# Side-chain swaps in an antibody Fv against a TfoX/Sxy family protein

The binder covers a surface of helices and loops on its target, a TfoX/Sxy family protein, where exposed aromatic side chains lie among charged ones.

Target sequence: MRGDLVKLRNIGAKSAAKLADIGVTSSSQLAEMGAVEAYRRLRSQRDVNIAMLWALQGALLDLPWYDLPPDIKQALLDELAEQPSAPDAQF

Starting Fv: VH: DVQLVESGGGLVQPGGSRKLSCAASGFTFSDHDMHWVRQAPEKGLEWVAYIRRDGSIKYYADTVKGRFTISRDNPKNTLFLQMTSLRSEDTAMYYCARTVPDEDGPRLLRLVWGAGTTVTVSS VL: DIQLTQSPASLAVSLGQRVTISCRASESVTEYGLSYLQWYQQKPGQPPKLLIYAASNLESGVPARFSGSGSGTDFSLNIHPVEEDDIAMYFCQQERGGRLTFGGGTKLEIK

Co-folded model of the target and the binder:
């Protein structure tokens, strides 16, 4: 299963290792968690930037992270701005 | 040991046609998106066309749209550029280039280039 | 498409001097702190070679005398000290939105 993530577009060995640290070791686990939630868990680590969000969503859509459509990027940013828990937990 | 070898260039008359090929070796060709980029003798580099690794998505520069068709034969590890209605401004060295996904996260697109083949459009 | 304008078109300098090459984009190529801009070196008879990616990151194997800076619409490639091996054409390239465009190039010669 460890090689499964590196077969996804945009995901290499280092990105796969970061995903493993948050409990994602397969493409199906990444798809279940979704790009925004995976990015939220990863961004507490140093040196993770917004392009990781593009890379994760592109991995799920089989698109290069640099060619993610602007409307998809905006939808990801809108979701990222929402609180991950209860609606009343907005900060 | 990654190699991209272009062929099919040469002299062609205005309005003519030419099909370029790019033979790939040293990597799994079907895993990579591919580009054509050209360089005119007195100008810089110009992106020409893109094709997704499975061939399902293609994009073209406005300067060639409607005249050029990018395609690929994954079983034969070959990329193609079919050029028609050629003009003098299409005279250039044509490179095929593959994408290299950034294994360390988003280090951006890093193209690996072939050696190029020259197309000269002259009457 | 985003146009890239390089300056100067050519220059000649003495060995050991500093060179600065400018690249200006017709619209921003920076998105949330990430600049979609690369610098390439091309020697005669060879395909382009990547020097700098994401405006300021040195590609592996490229000498530290090369550096890049800038964001938004204005970018620079710096070479210091210039060595004989640096005789080449230099191009900026952007890829915001997945469509590649290149600067017109800068020819560097040694006096």
């Amino acid at each position: 299963m460890r090689g499964d993530l590196v077969k996804l577009r945009n995901i290499g060995a280092k990105s796969a290792a970061k995903l493993a640290d948050i409990g994602v070791t397969s493409s199906s686990q990444l798809a279940e968690m979704g790009a925004v939630e995976a990015y939220r868990r990863l961004r507490s680590q140093r040196d993770v930037n917004i392009a990781m969000l593009w890379a994760l969503q592109g991995a799920l859509l089989d698109l290069p992270w640099y060619d993610l459509p602007p409307d998809i990027k905006q939808a990801l940013l809108d979701e990222l701005a929402e609180q991950p828990s209860a609606p009343d937990a907005q900060f | 040991d990654v190699q991209l070898v272009e062929s099919g260039g040469g002299l062609v008359q205005p309005g003519g046609s030419r099909k370029l090929s790019c033979a790939a070796s040293g990597f799994t060709f079907s895993d990579h998106d591919m580009h054509w980029v050209r360089q005119a003798p007195e100008k810089g580099l110009e992106w020409v066309a893109y094709i997704r690794r499975d061939g399902s998505i293609k994009y073209y520069a406005d300067t060639v749209k409607g005249r050029f068709t990018i395609s690929r034969d994954n079983p034969k590890n070959t990329l193609f550029l079919q050029m028609t209605s050629l003009r003098s401004e299409d005279t250039a060295m044509y490179y095929c280039a593959r994408t290299v996904p950034d294994e360390d996260g988003p280090r951006l697109l890093r193209l690996v280039w072939g050696a190029g083949t020259t197309v000269t459009v002259s009457s | 498409d985003i146009q890239l304008t390089q300056s100067p078109a050519s220059l000649a300098v003495s060995l050991g001097q500093r060179v600065t090459i400018s690249c200006r984009a017709s619209e921003s190529v920076t998105e949330y702190g990430l600049s979609y801009l690369q610098w390439y070196q091309q020697k005669p008879g060879q395909p382009p070679k990547l020097l700098i990616y994401a405006a300021s990151n040195l590609e592996s194997g490229v000498p530290a005398r090369f550096s890049g800076s800038g964001s938004g619409t204005d970018f620079s490639l710096n070479i210091h000290p210039v060595e004989e091996d640096d005789i080449a054409m230099y191009f900026c390239q952007q890829e915001r939105g997945g469509r590649l465009t290149f600067g017109g190039g800068t020819k560097l010669e040694i006096k």

All structures and binding outcomes described here are computed rather than measured. Binder residues carry the prefix VH or VL, and unprefixed residues belong to the target. Numbering is sequential along each chain. Each mutant is built on and compared with the baseline, the best design so far.

(1) The swaps VH G105D and VH L108Y alter CDR-H3, where the glycine grazes S15 and M52 and the leucine rests on W65. The predicted binding verdict is favorable, and both enter the baseline. The aspartate finds no steady partner and the tyrosine only brushes W65, so the gain may be indirect: VH R52, for instance, shifts its salt bridge from D62 to D67.

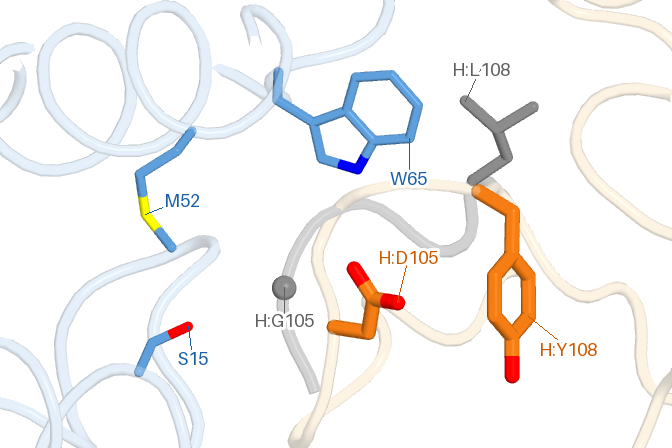
VH G105D and VH L108Y near S15, M52 and W65, with old side chains gray, new ones orange and target residues blue. Only one of the repeated predictions is pictured each time, with dashes for its possible hydrogen bonds; a bond that most other predictions lack is treated as absent in the text.

(2) VH L109N replaces a CDR-H3 leucine lying against Y66. The mutant is predicted to bind less readily and is dropped. No reliable pose emerges, but a polar amide plausibly covers the aromatic ring less well than leucine.

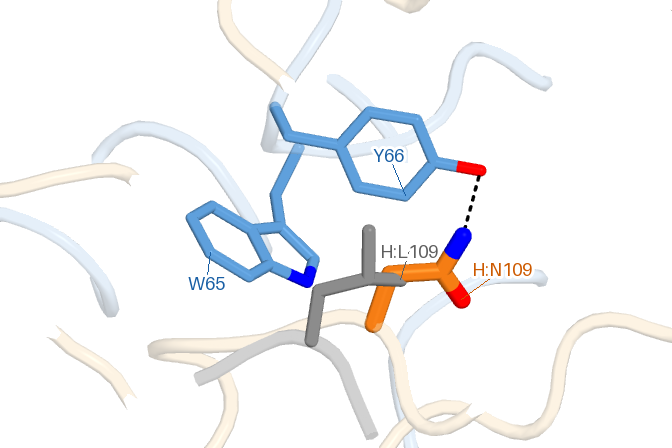
VH L109N with W65 and Y66.

(3) VH E103D, VH P106Q and VH R107Y change CDR-H3. The glutamate skims G12 through S15, the proline contacts M52 and A55, and the arginine meets N49. Compared with the baseline, the mutant shows a gain in predicted affinity, and all three are kept. The aspartate hydrogen-bonds to the backbone of A13 and K14, and the glutamine's backbone bonds to N49. The tyrosine lies against A51, M52, A55 and W65 while bonding to S15 and the N10 backbone. Both the shorter acid and the ring appear to fit well, though their contributions cannot be separated.

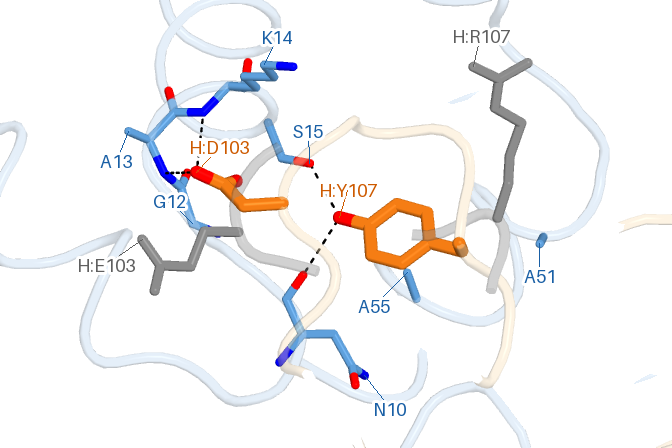
VH R107Y and VH E103D with N10, G12 through S15, A51 and A55.

(4) VH Y108E replaces the CDR-H3 tyrosine that brushes W65. The prediction is that it may render the binder less potent, so tyrosine stays. Glutamate touches W65 just as lightly, and the local contacts do not explain the loss.

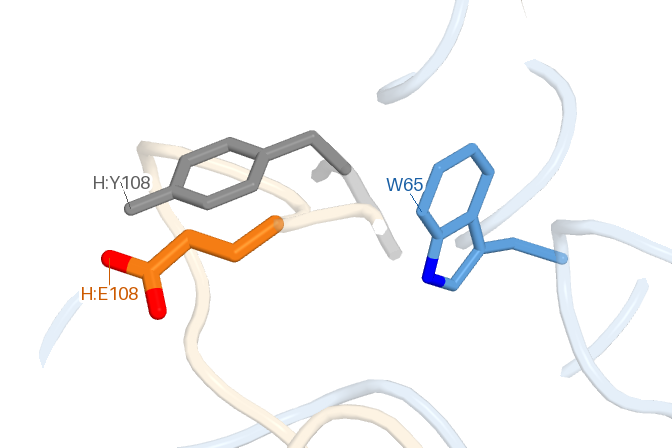
VH Y108E beside W65.

(5) VH Y59D alters a CDR-H2 tyrosine bonded to D67, while VH D103N and VH D105Y replace aspartates that engage the A13–K14 backbone and K18, respectively. The combination greatly hurts predicted binding and is discarded. The pose is uncertain, but removing acids near target lysines while adding one beside D67 is probably electrostatically costly.

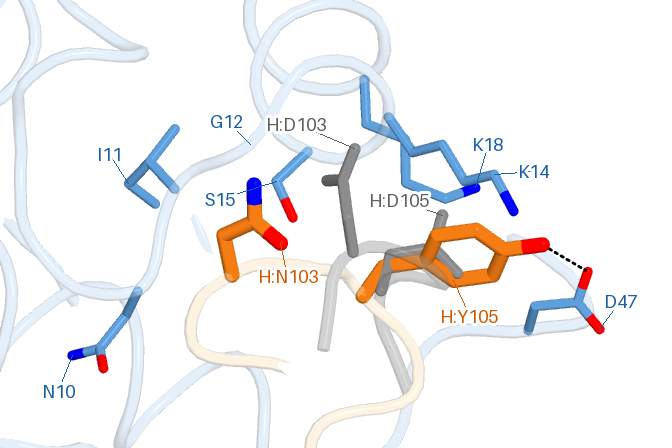
VH D105Y and VH D103N with G12, K14, S15, K18 and D47.

(6) VH D33Y replaces a CDR-H1 aspartate that pairs with R9 and hydrogen-bonds to Y66. As a result, computed affinity decreases, and the baseline stands. The tyrosine contacts Y66 and bonds to D67, which apparently does not repay the lost salt bridge.

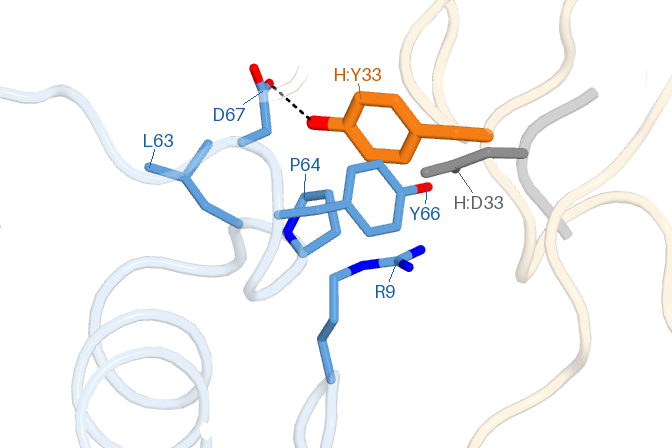
VH D33Y with R9, P64, Y66 and D67.

(7) VH D33L, VH D105R and VH Y107D replace the acids paired with R9 and K18 and the ring seated against A51, M52, A55 and W65. The modelled verdict is unfavorable, and none is kept. Leucine only grazes Y66, arginine lies on M52 and W65, and aspartate has no stable contact. The lost salt bridges and ring packing may all contribute.

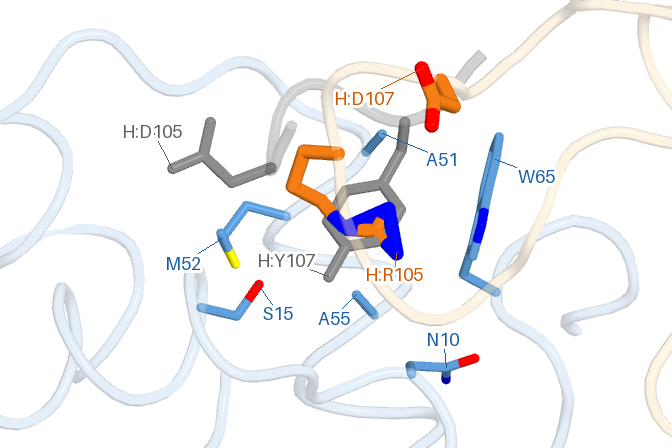
VH Y107D and VH D105R with A51, M52, A55 and W65, the old binder overlaid on the new pose.

(8) VH T99I and VH P101Y in CDR-H3 accompany VL G97N in CDR-L3. The threonine skims Y66, the proline has no steady partner, and the glycine brushes Y66 and D67. The mutant is expected to bind more readily and becomes the baseline. Isoleucine now presses on Y66, tyrosine covers W65 and Y66, and asparagine hydrogen-bonds to K73. Fuller burial of the aromatic pair is a likely reason.

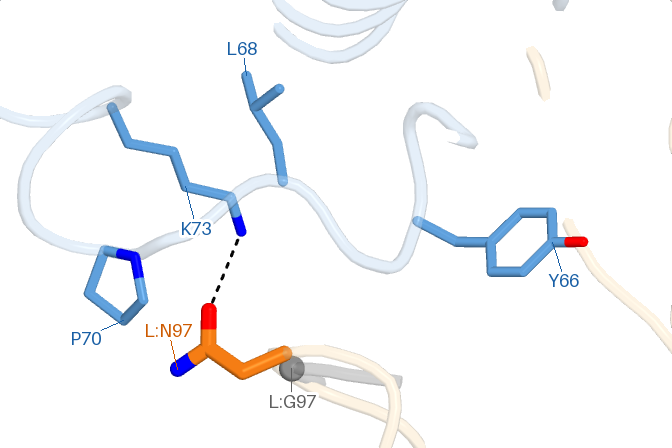
VL G97N with Y66, L68, P70 and K73.

(9) VH Y101P reverts the tyrosine covering W65 and Y66. Relative to the baseline, the mutant shows a loss of predicted affinity, so tyrosine is retained. Proline again makes no lasting contact, which suggests that the tyrosine contributes to the preceding gain.

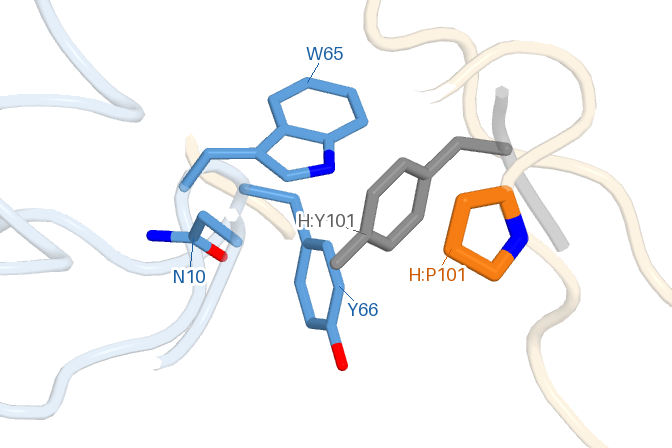
VH Y101P with N10, W65 and Y66.

(10) VL Y32G and VL Y36L in CDR-L1 join VL G98F in CDR-L3. The first tyrosine rests on I50 and L77, the second bonds to W54 and contacts W65, and the glycine shares a backbone hydrogen bond with Y66. The swaps are predicted to render the binder far less potent and are dropped. The new glycine scarcely reaches I50, the leucine has no steady contact, and the phenylalanine meets D67. Weaker CDR-L1 coverage of the target's helices is a plausible cause.

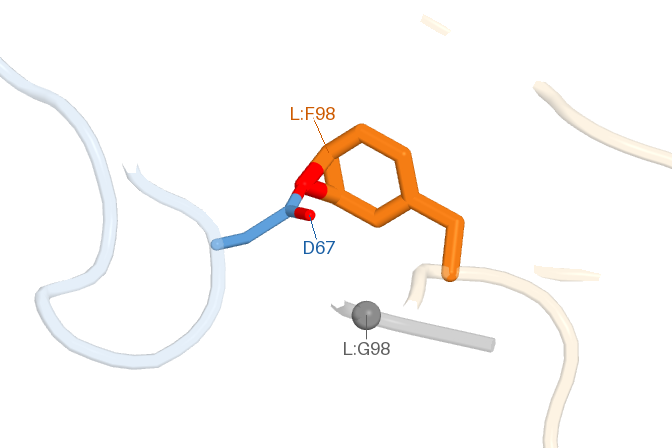
VL G98F beside D67, the old binder overlaid on the new pose.

(11) VH D102R, VH D105E and VL Y32G replace a CDR-H3 acid paired with K14, another paired with K18 and R46, and the ring on I50 and L77. The change hurts modelled binding, and the baseline holds. Arginine finds no stable partner, glutamate keeps only the contact with V48, and glycine grazes I50. Lost charge pairing, lost packing or both could be responsible.

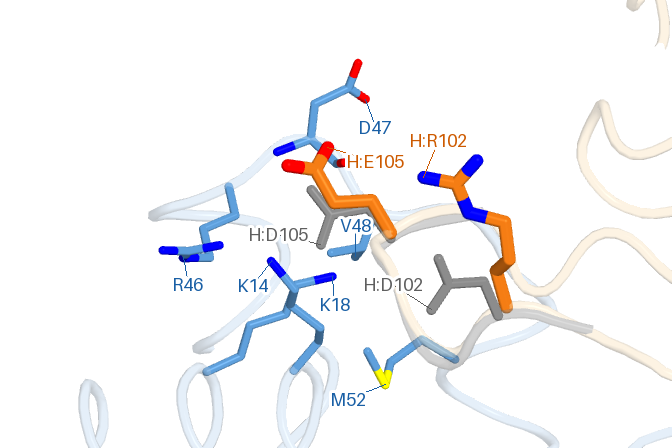
VH D105E and VH D102R with K14, K18, R46 and V48.

(12) VL G98L replaces the CDR-L3 glycine whose backbone bonds to that of Y66. With this swap, predicted affinity increases, and leucine joins the baseline. It lies against Y66 and D67, and this packing seems to outweigh the loss of the backbone bond and of the bond from VL N97 to K73.

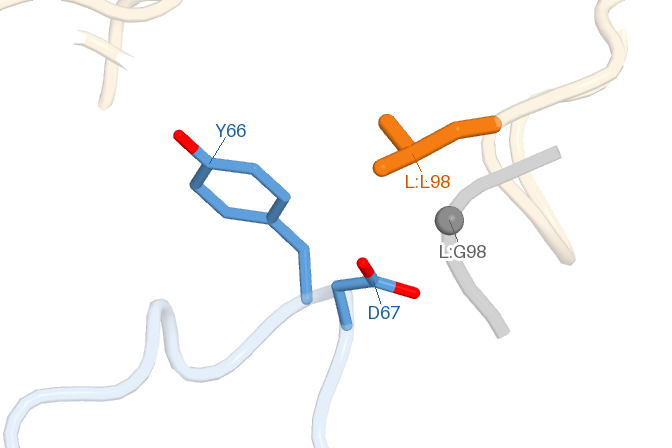
VL G98L with Y66 and D67.

(13) VH D103H replaces the CDR-H3 aspartate that now hydrogen-bonds to the backbone from G12 through S15. The computed verdict is strongly unfavorable, and aspartate stays. Histidine touches N10 and retains a bond to S15 through its own backbone. The aspartate probably caps the start of this target helix, where exposed backbone NH groups suit a compact, negatively charged acceptor.

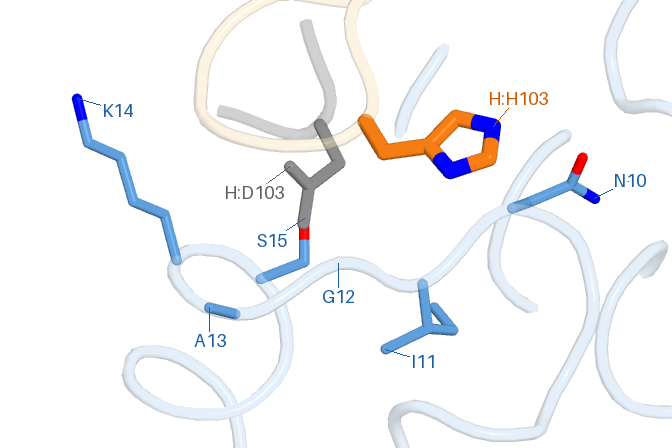
VH D103H with N10 through S15.

(14) VL E31G removes a CDR-L1 glutamate that hydrogen-bonds to W54 and forms a salt bridge with K73. The mutant is predicted to bind much less readily and is set aside. Glycine holds neither partner, suggesting that the acid anchors this loop between the two.

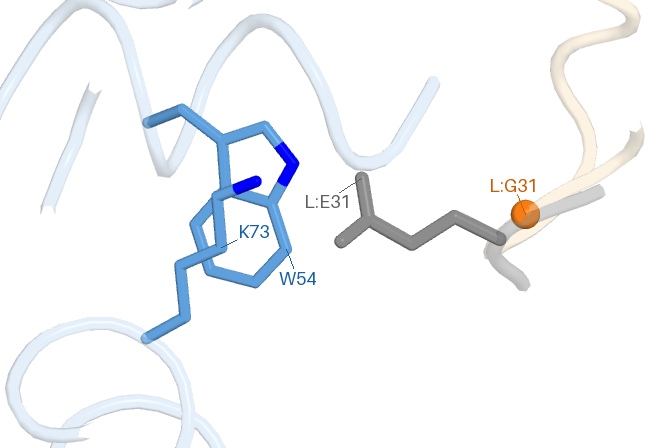
VL E31G with W54 and K73.

(15) VH Y101D replaces the CDR-H3 ring now lying on N10, W65 and Y66. Against the baseline, the mutant shows a loss of computed affinity and is not kept. Aspartate touches only Y66, and VH D103 loses its bonds to G12 and A13. A small charged group is probably a poor cover for this aromatic patch.

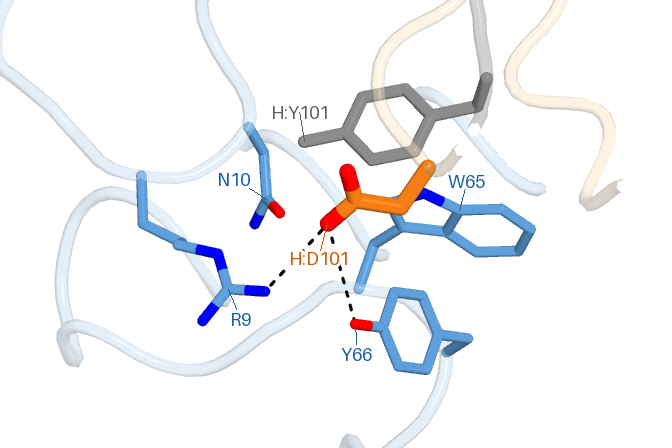
VH Y101D with R9, N10, W65 and Y66.

(16) VL Y32M exchanges the CDR-L1 tyrosine resting on I50 and L77. As modelled, it may leave the binder less potent, so tyrosine remains. Methionine reaches the same residues, leaving the loss unexplained by contacts, although a rigid ring may fit better than a flexible chain.

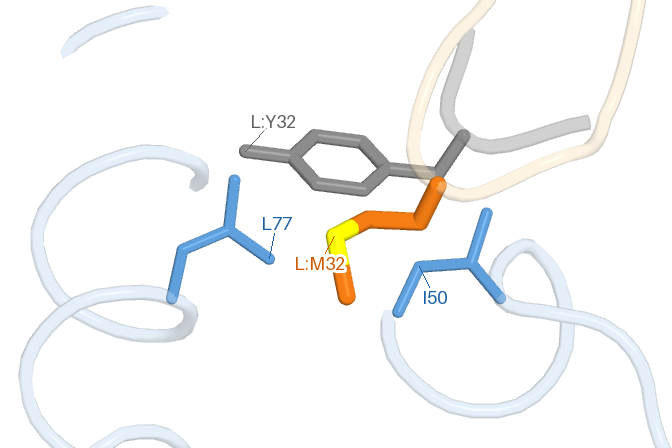
VL Y32M with I50 and L77.

(17) VH R52N and VH Y101F replace a CDR-H2 arginine that contacts P64 and pairs with D67, and the tyrosine on N10, W65 and Y66. The pair hurts predicted binding and is dropped. Phenylalanine preserves the ring's contacts, whereas asparagine disengages and VH Y59 loses its packing against D67. This points to the arginine swap, though neither is tested alone.

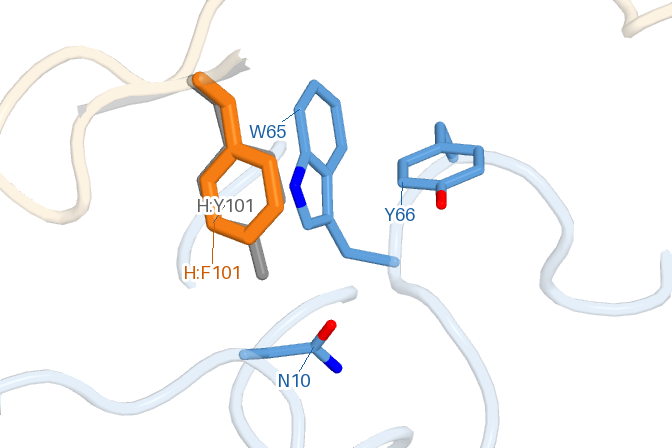
VH Y101F with N10, W65 and Y66.

The best design overall is mutant 12, which is predicted to bind far better than the starting Fv and has a confidently modelled interface. Its VH swaps are T99I, P101Y, E103D, G105D, P106Q, R107Y and L108Y, and its VL swaps are G97N and G98L.

Final Fv: VH: DVQLVESGGGLVQPGGSRKLSCAASGFTFSDHDMHWVRQAPEKGLEWVAYIRRDGSIKYYADTVKGRFTISRDNPKNTLFLQMTSLRSEDTAMYYCARIVYDDDDQYYLRLVWGAGTTVTVSS VL: DIQLTQSPASLAVSLGQRVTISCRASESVTEYGLSYLQWYQQKPGQPPKLLIYAASNLESGVPARFSGSGSGTDFSLNIHPVEEDDIAMYFCQQERNLRLTFGGGTKLEIK

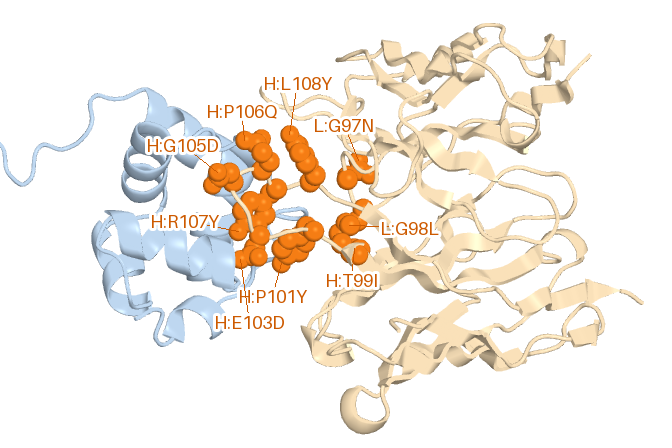
The whole final complex, with the target pale blue, the binder pale orange and side chains that differ from the start as orange spheres.

The predictions favor a binder that covers the target's W65–Y66 loop with aromatic and aliphatic side chains: rings at VH 101 and VH 107, and leucines at VH 109 and VL 98. Tyrosine is also preferred at VL 32, against I50 and L77.

Around that core, they favor well-placed charges. The clearest cases are aspartate at VH 103, against the G12–S15 backbone, and glutamate at VL 31, between W54 and K73, followed by aspartate at VH 33 for R9. Aspartates at VH 102 and VH 105, facing K14, K18 and R46, and arginine at VH 52, facing D67, are supported only by combined swaps. The changes to avoid are removing these charges, placing small polar groups against the aromatic patch, and trading a well-seated ring for a smaller or more flexible side chain.